The target was the toll/interleukin-1 receptor domain-containing protein from Bacteroides ovatus.

Target sequence: MKYKYDVFISYSRRDYVDESYNVIPGNAIAEIQNVFDENGITYWFDKDGIYSGQEFIEIITGAIAESKILIFISSKHSNESMWTAGEIFEALDGEKAIIPVKIDNSQYNKKFKLLIRPLDYIDYLENPKNALKDLLRAINKVKEDIAQKQREEEKLREEREAEAKKEKIKKKSVFWQKTANV

Starting minibinder sequence: SEEEYRRFQARFALYILDKKFGDEDPEIGKRMRDALDDPDATYEEYEDLFEEALERAEQNPDFRKRLLRFRR

This is the structural model for those sequences.
């Protein structure tokens, strides 16, 4: 599997920009992006969020598919958003790793709470600096798990190819033995 | 507008759920696709249908096995 991004950031624009579309000073999403930039974590982030129609749906679902991890920024706003609900459901059915990051005390949206409540989450509100360290640690664990799975799949593919070559050699050897008896 | 944007967001969520579950429950799947094809469908219609379809999906044994397989 080829991944373009380490992370897809699922969030509500209301946690990132104010009503005048100015970035809210000190918002958790911008801080997370800064930490990702500092640590070489690649991510998909649609700050404009203004495209619509079937083409945009395909862009979003493609971006989720091309990401190793979906980070769900959990807030009162995102937990009332049908957009983040759709993104979470896409990631769950696609077997993507999901890491919830709680930036307030809101409850998960009832539409998907049974699906994401069992997941370990990052509590950003209590201690943002520790939360960012824990988030990086969780991301790196998922990246390592994916890398290990890919190494195992590569090893298995190499074993199948080696076995297929052995069978071809056996068939050639049997053929030559049969013709030599003539 | 923001109302149009929220309507699109709800339509997006319903579209995704239809693609993942709609064929496993033909009655709700048809209702979802009918709403997706309706140019006059409202945010509330999409949201209510999403909630109903998700409740059915959570009760569907085959679909639950796919989702629980994903849980870690």
């Amino acid at each position: 599997m080829k991944y373009k991004y380490d992370v897809f950031i699922s969030y509500s624009r209301r946690d990132y920009v104010d009503e005048s579309y100015n970035v809210i000073p000190g918002n958790a999403i911008a801080e997370i992006q800064n930490v990702f930039d500092e640590n070489g974590i690649t991510y998909w982030f649609d700050k404009d969020g203004i495209y619509s129609g079937q083409e945009f749906i395909e862009i979003i679902t493609g971006a989720i598919a091309e990401s190793k991890i979906l980070i769900f920024i959990s807030s009162k706003h995102s937990n009332e958003s049908m957009w983040t609900a759709g993104e979470i459901f896409e990631a769950l059915d696609g077997e993507k790793a999901i890491i919830p990051v709680k930036i307030d005390n809101s409850q998960y949206n009832k539409k998907f709470k049974l699906l994401i409540r069992p997941l370990d989450y990052i509590d950003y509100l209590e201690n943002p600096k520790n939360a960012l360290k824990d988030l990086l640690r969780a991301i790196n664990k998922v990246k390592e798990d994916i890398a290990q799975k890919q190494r195992e799949e590569e090893k298995l593919r190499e074993e199948r190819e080696a076995e297929a070559k052995k069978e071809k050699i056996k068939k050639k050897s049997v053929f030559w033995q049969k013709t030599a008896n003539v | 507008s923001e109302e149009e944007y929220r309507r699109f967001q709800a339509r997006f969520a319903l579209y995704i759920l239809d693609k993942k579950f709609g064929d496993e429950d033909p009655e709700i799947g048809k209702r979802m696709r009918d709403a997706l094809d309706d140019p006059d469908a409202t945010y509330e219609e999409y949201e209510d249908l999403f909630e109903e379809a998700l409740e059915r999906a959570e009760q569907n044994p085959d679909f639950r096995k796919r989702l629980l397989r994903f849980r870690r």

All structures and binding effects described here were predicted by computation, and none was measured in a laboratory.

The first mutant, Y to L at position 43 with E to R at position 47, was predicted to bind worse than the starting design. Binder Y43 had rested against target M82, and binder E47 had formed a salt bridge with target K111. The mutant could not be placed reliably, so charge repulsion from that lysine was only a possible cause.

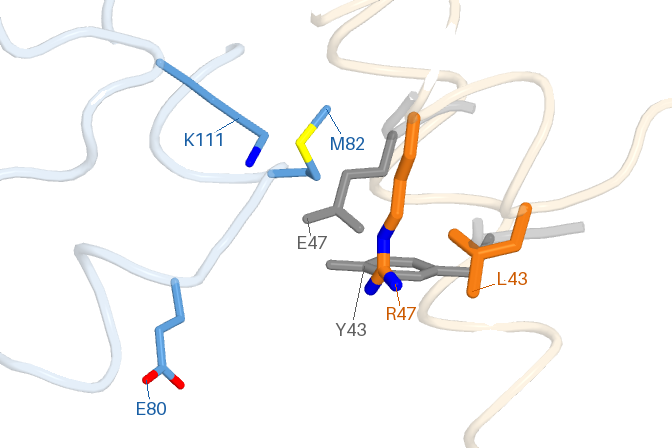
Y to L at position 43 and E to R at position 47 near target M82 and K111, with old side chains gray, new ones orange and target residues blue. Each close-up shows one of several predicted models, with close polar atoms joined by dashes; the discussion ignores those that don't recur across predictions.

K to A at position 20 with E to M at position 58 was predicted to bind far better than the starting design, and became the running best. Binder A20 still touched target D93 but gave up the lysine's salt bridges to D93 and E90, while binder K19 took over the pairing with E90. Binder M58 settled against target L115, which the glutamate had only grazed, and binder L68 joined it there. The added nonpolar contact may have helped, though neither mutation was tested alone.

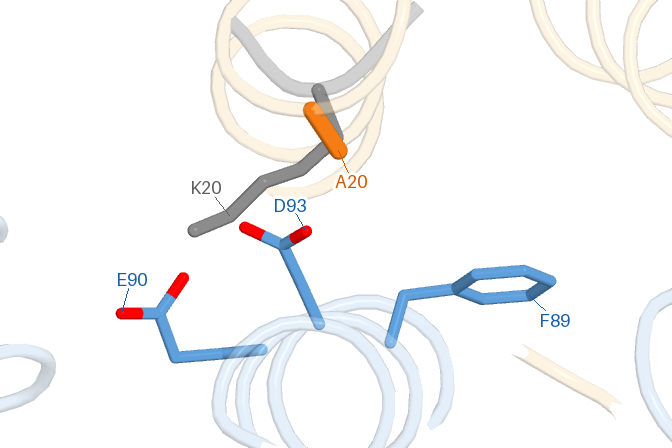
K to A at position 20, beside target F89, E90 and D93.

With E to K at position 51 and F to S at position 70, predicted affinity decreased sharply. Binder E51 had paired with target K111, and binder F70 had covered target L92 and E95. No dependable binding arrangement emerged, leaving the effects of the charge reversal and the lost ring unresolved.

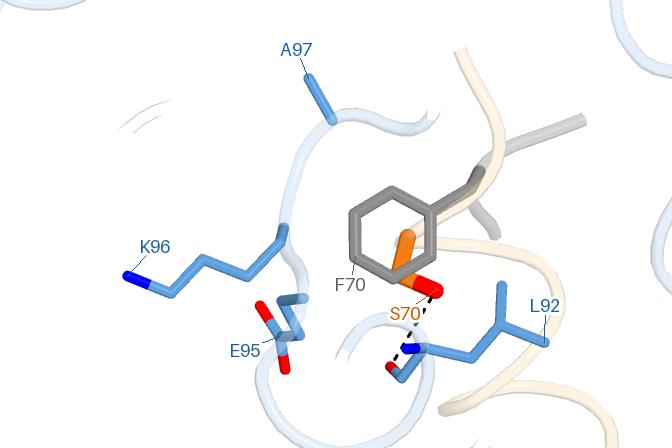
F to S at position 70, near target L92, E95 and K96.

Together, I to Q at position 16, K to R at position 19, F to N at position 50 and L to H at position 54 were computed to be highly unfavorable. Binder I16, F50 and L54 had all gathered around target F89, with binder K19 bridging to target E90. Making that greasy cluster polar was a plausible cause, although the new contacts could not be modelled with confidence.

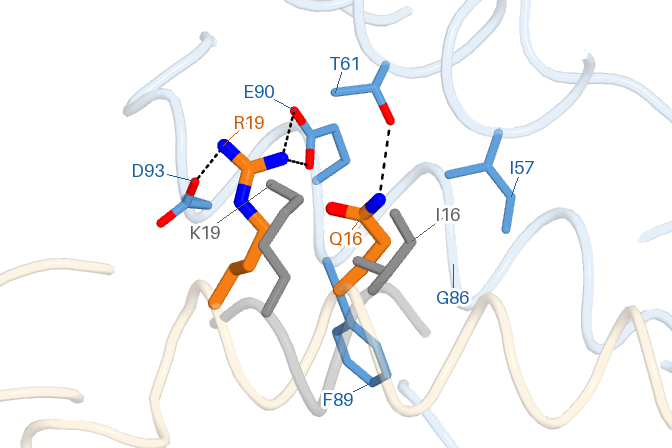
I to Q at position 16 and K to R at position 19, near target F89 and E90.

Predicted binding was about unchanged by E to Q at position 2, Y to W at position 5, I to V at position 16 and F to I at position 70. The binder lost the salt bridge from E2 to target R14, while its new W5 reached target F56. Binder V16 and I70 kept their predecessors' partners, suggesting that smaller nonpolar side chains could serve there. These mutations were not kept.

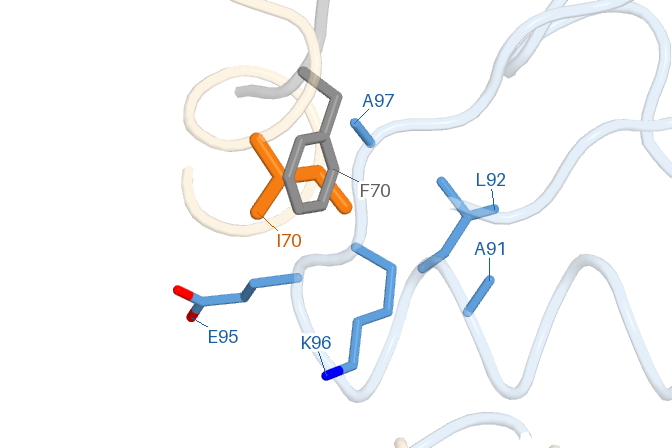
F to I at position 70, beside target L92 and E95.

L to A at position 17, R to K at position 66, F to S at position 70 and R to L at position 71 were predicted to improve binding, and all joined the running best. Binder A17 gained contact with target F89, as did binder A20 and F63. Binder K66 preserved the salt bridge to target D93, and binder L71 touched target L119 as well as P118. Closer nonpolar packing may have outweighed the loss of binder E51's salt bridge and some contact with target L115. Binder S70 still met target L92, and its acceptance here pointed toward the charge reversal at position 51 as the earlier problem.

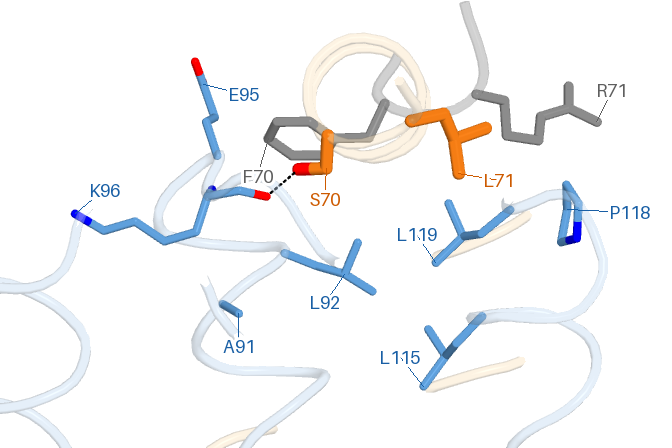
F to S at position 70 and R to L at position 71, near target L92, P118 and L119.

The mutant carrying F to L at position 50 and L to V at position 54 was predicted to bind far worse than this new running best. Both smaller side chains still reached target F89, but position 50 lost target A85. Elsewhere, binder F12 lost target I60, and binder Y15 lost its hydrogen bond to target Q54. The patch apparently needed bulk as well as hydrophobicity.

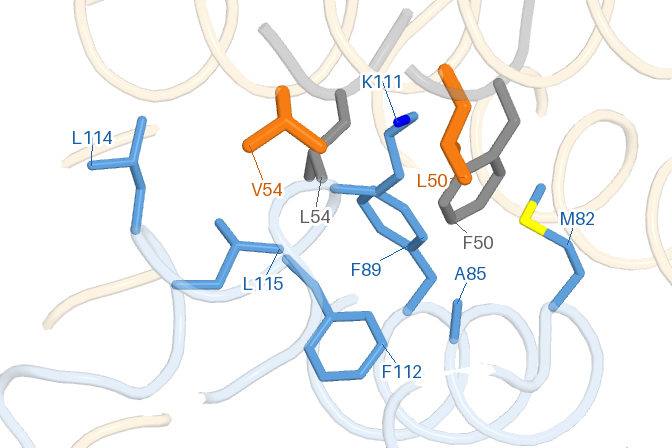
F to L at position 50 and L to V at position 54, near target M82, A85, F89 and L115.

F to V at position 50 with R to E at position 72 was expected to hurt greatly. Binder F50 had spanned target M82, A85 and F89, whereas valine reached only M82. Position 72 had no lasting contact before or after, making the missing aromatic ring the likelier cause.

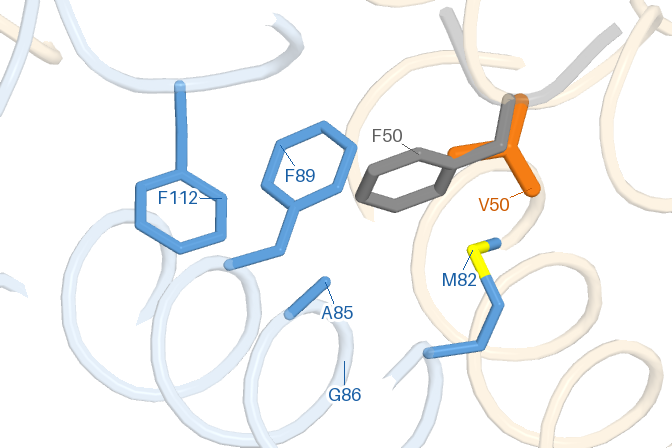
F to V at position 50, facing target M82, A85 and F89.

Y to R at position 5 and Q to D at position 9 were computed to be roughly neutral and were not retained. Binder Y5 had only brushed target G49, so there was probably little to lose when arginine found no partner. Binder D9 kept target W83 and added M82, while binder F12 lost target I60.

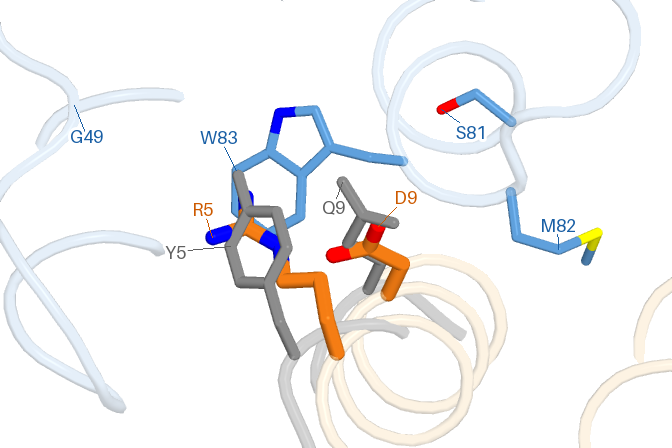
Y to R at position 5 and Q to D at position 9, near target G49, M82 and W83.

Predicted affinity decreased with A to L at position 10, F to Y at position 21, L to A at position 67 and R to E at position 69. Binder positions 10 and 67 kept target M82 and L92, respectively, and position 21 stayed off the interface. The reversal at position 69 removed a salt bridge to target E95. That loss may have contributed, along with the disappearance of binder Y15's hydrogen bond and of contacts from binder Y43 and E47 to target M82.

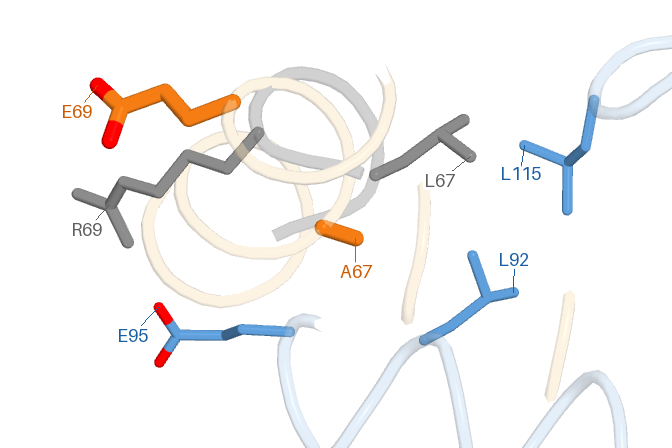
L to A at position 67 and R to E at position 69, near target L92 and E95.

Combining Y to V at position 5, A to I at position 10, A to G at position 20 and F to M at position 50 was predicted to impair binding severely. Binder A10 and F50 had shared target M82, and binder A20 had touched target F89 and D93. Losing the ring or loosening the helix with glycine could have been responsible, but there was no trustworthy model of the complex to inspect.

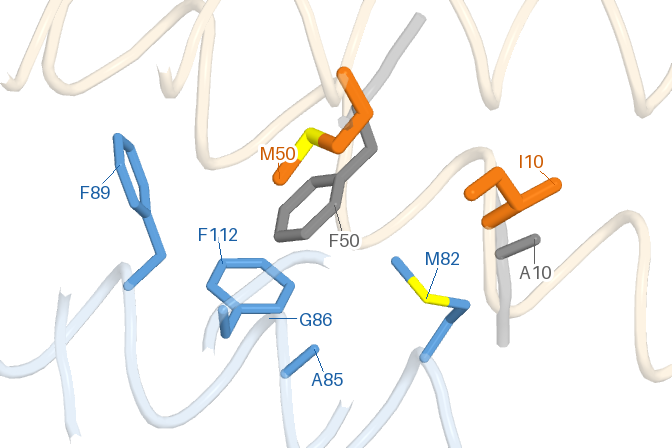
A to I at position 10 and F to M at position 50, near target M82, A85 and F89.

F to M at position 8, F to M at position 12, E to R at position 47 and A to L at position 57 were computed to be strongly unfavorable. Binder F8 had lain against target G53, F56 and W83, but methionine made no stable contact. Binder M12 kept target I57 and W83 while losing I60, G86 and E87, and binder R47 lacked the bridge to target K111. Although binder L57 reached target F89, the whole binder shifted, suggesting that the rings, the charge pair or both had held it in place.

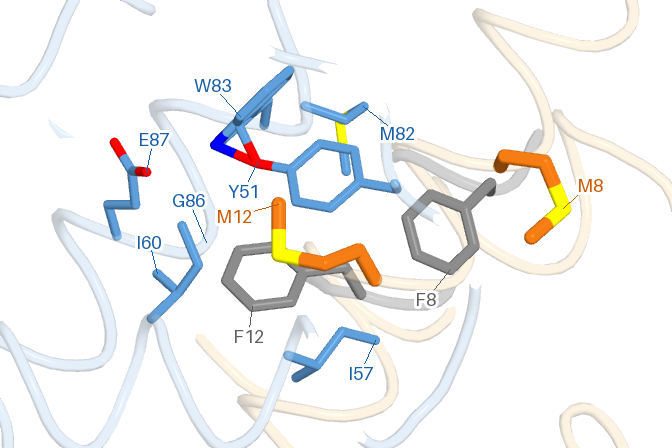
F to M at positions 8 and 12, near target I57, I60 and W83.

A mutant with D to Y at position 18, K to E at position 19, E to D at position 45 and Q to K at position 59 was predicted to bind worse. Among these binder positions, only 19 had engaged the target consistently. Replacing its lysine with an acid broke the salt bridge to target E90, the most likely explanation.

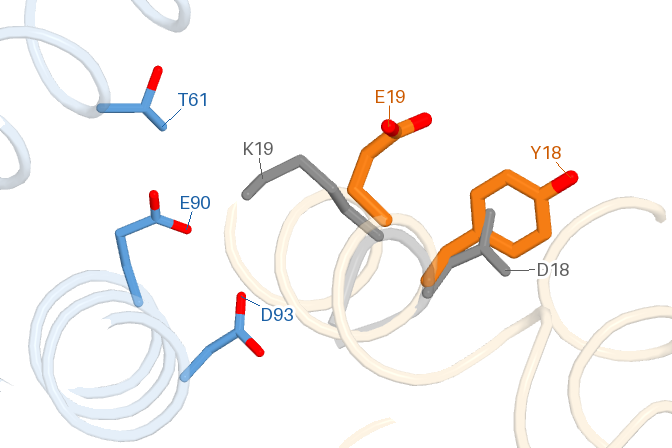
D to Y at position 18 and K to E at position 19, near target T61, E90 and D93.

Y to R at position 5 with D to A at position 34 was expected to make little difference, and the running best stood. Binder R5 touched target Y51 this time, in place of the tyrosine's glancing contact with target G49, while position 34 remained uninvolved. Position 5 again seemed tolerant.

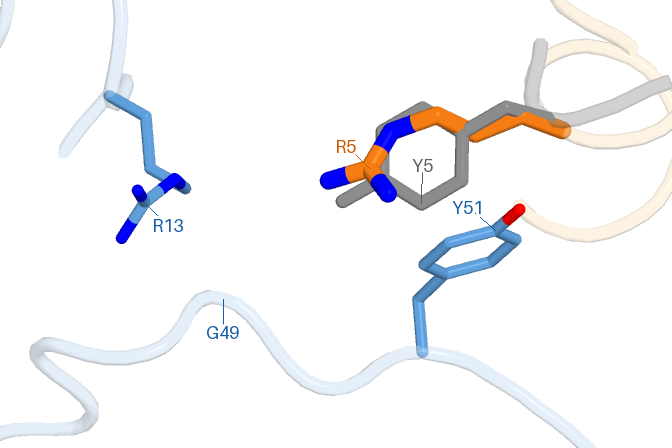
Y to R at position 5, near target R13, G49 and Y51.

After Y to L at position 15 and K to L at position 66, predicted affinity decreased steeply. Binder L15 kept target I57 but could not hydrogen-bond to target Q54, and binder L66 kept target E95 but lost the salt bridge to D93. Binder E47's bridge to target K111 also vanished. Nonpolar contact apparently could not replace these polar links, though neither mutation was isolated.

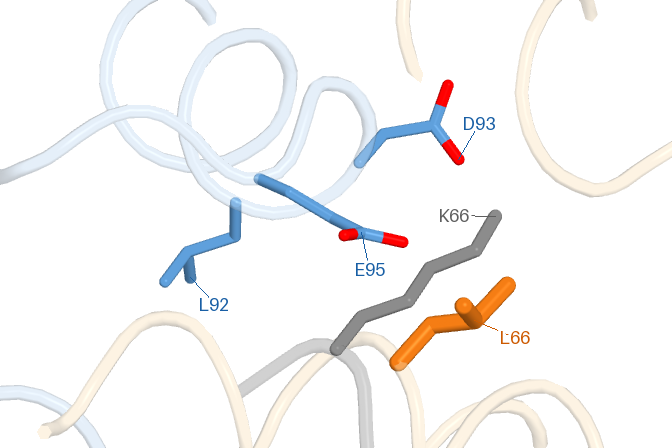
K to L at position 66, beside target L92, D93 and E95.

The best design overall, predicted to bind far better than the start, carried L to A at position 17, K to A at position 20, E to M at position 58, R to K at position 66, F to S at position 70 and R to L at position 71.

Final sequence: SEEEYRRFQARFALYIADKAFGDEDPEIGKRMRDALDDPDATYEEYEDLFEEALERAMQNPDFRKKLLRSLR

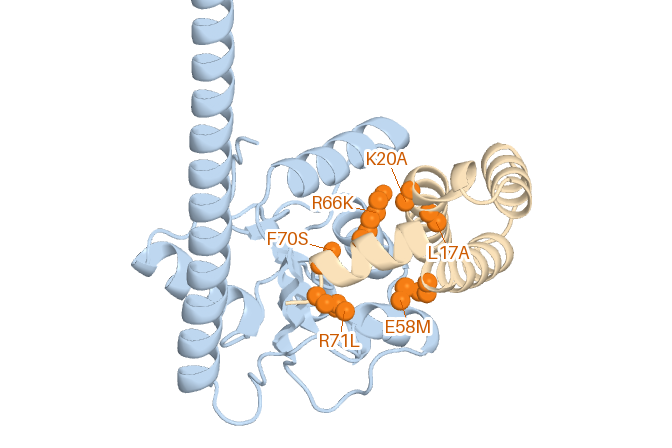
The final complex, with the target pale blue, the binder pale orange and side chains that differ from the start as orange spheres.

The predictions favored an aromatic core, with binder F8 and F12 around target W83, and binder F50 across target M82, A85 and F89. Target F89 also suited the binder's nonpolar I16, L54 and F63 and its small A17 and A20, while binder L71 fitted against target P118 and L119. Around this core, they favored a hydrogen bond from binder Y15 to target Q54, positive binder residues 19, 66 and 69 opposite target E90, D93 and E95, and acidic binder residues 47 and 51 near target K111. Binder positions 5 and 70 tolerated variety. The changes to avoid, inferred from combined mutations, were shrinking the core aromatics, making the nonpolar cluster polar, and removing or reversing the complementary charges at positions 19, 47, 51, 66 and 69.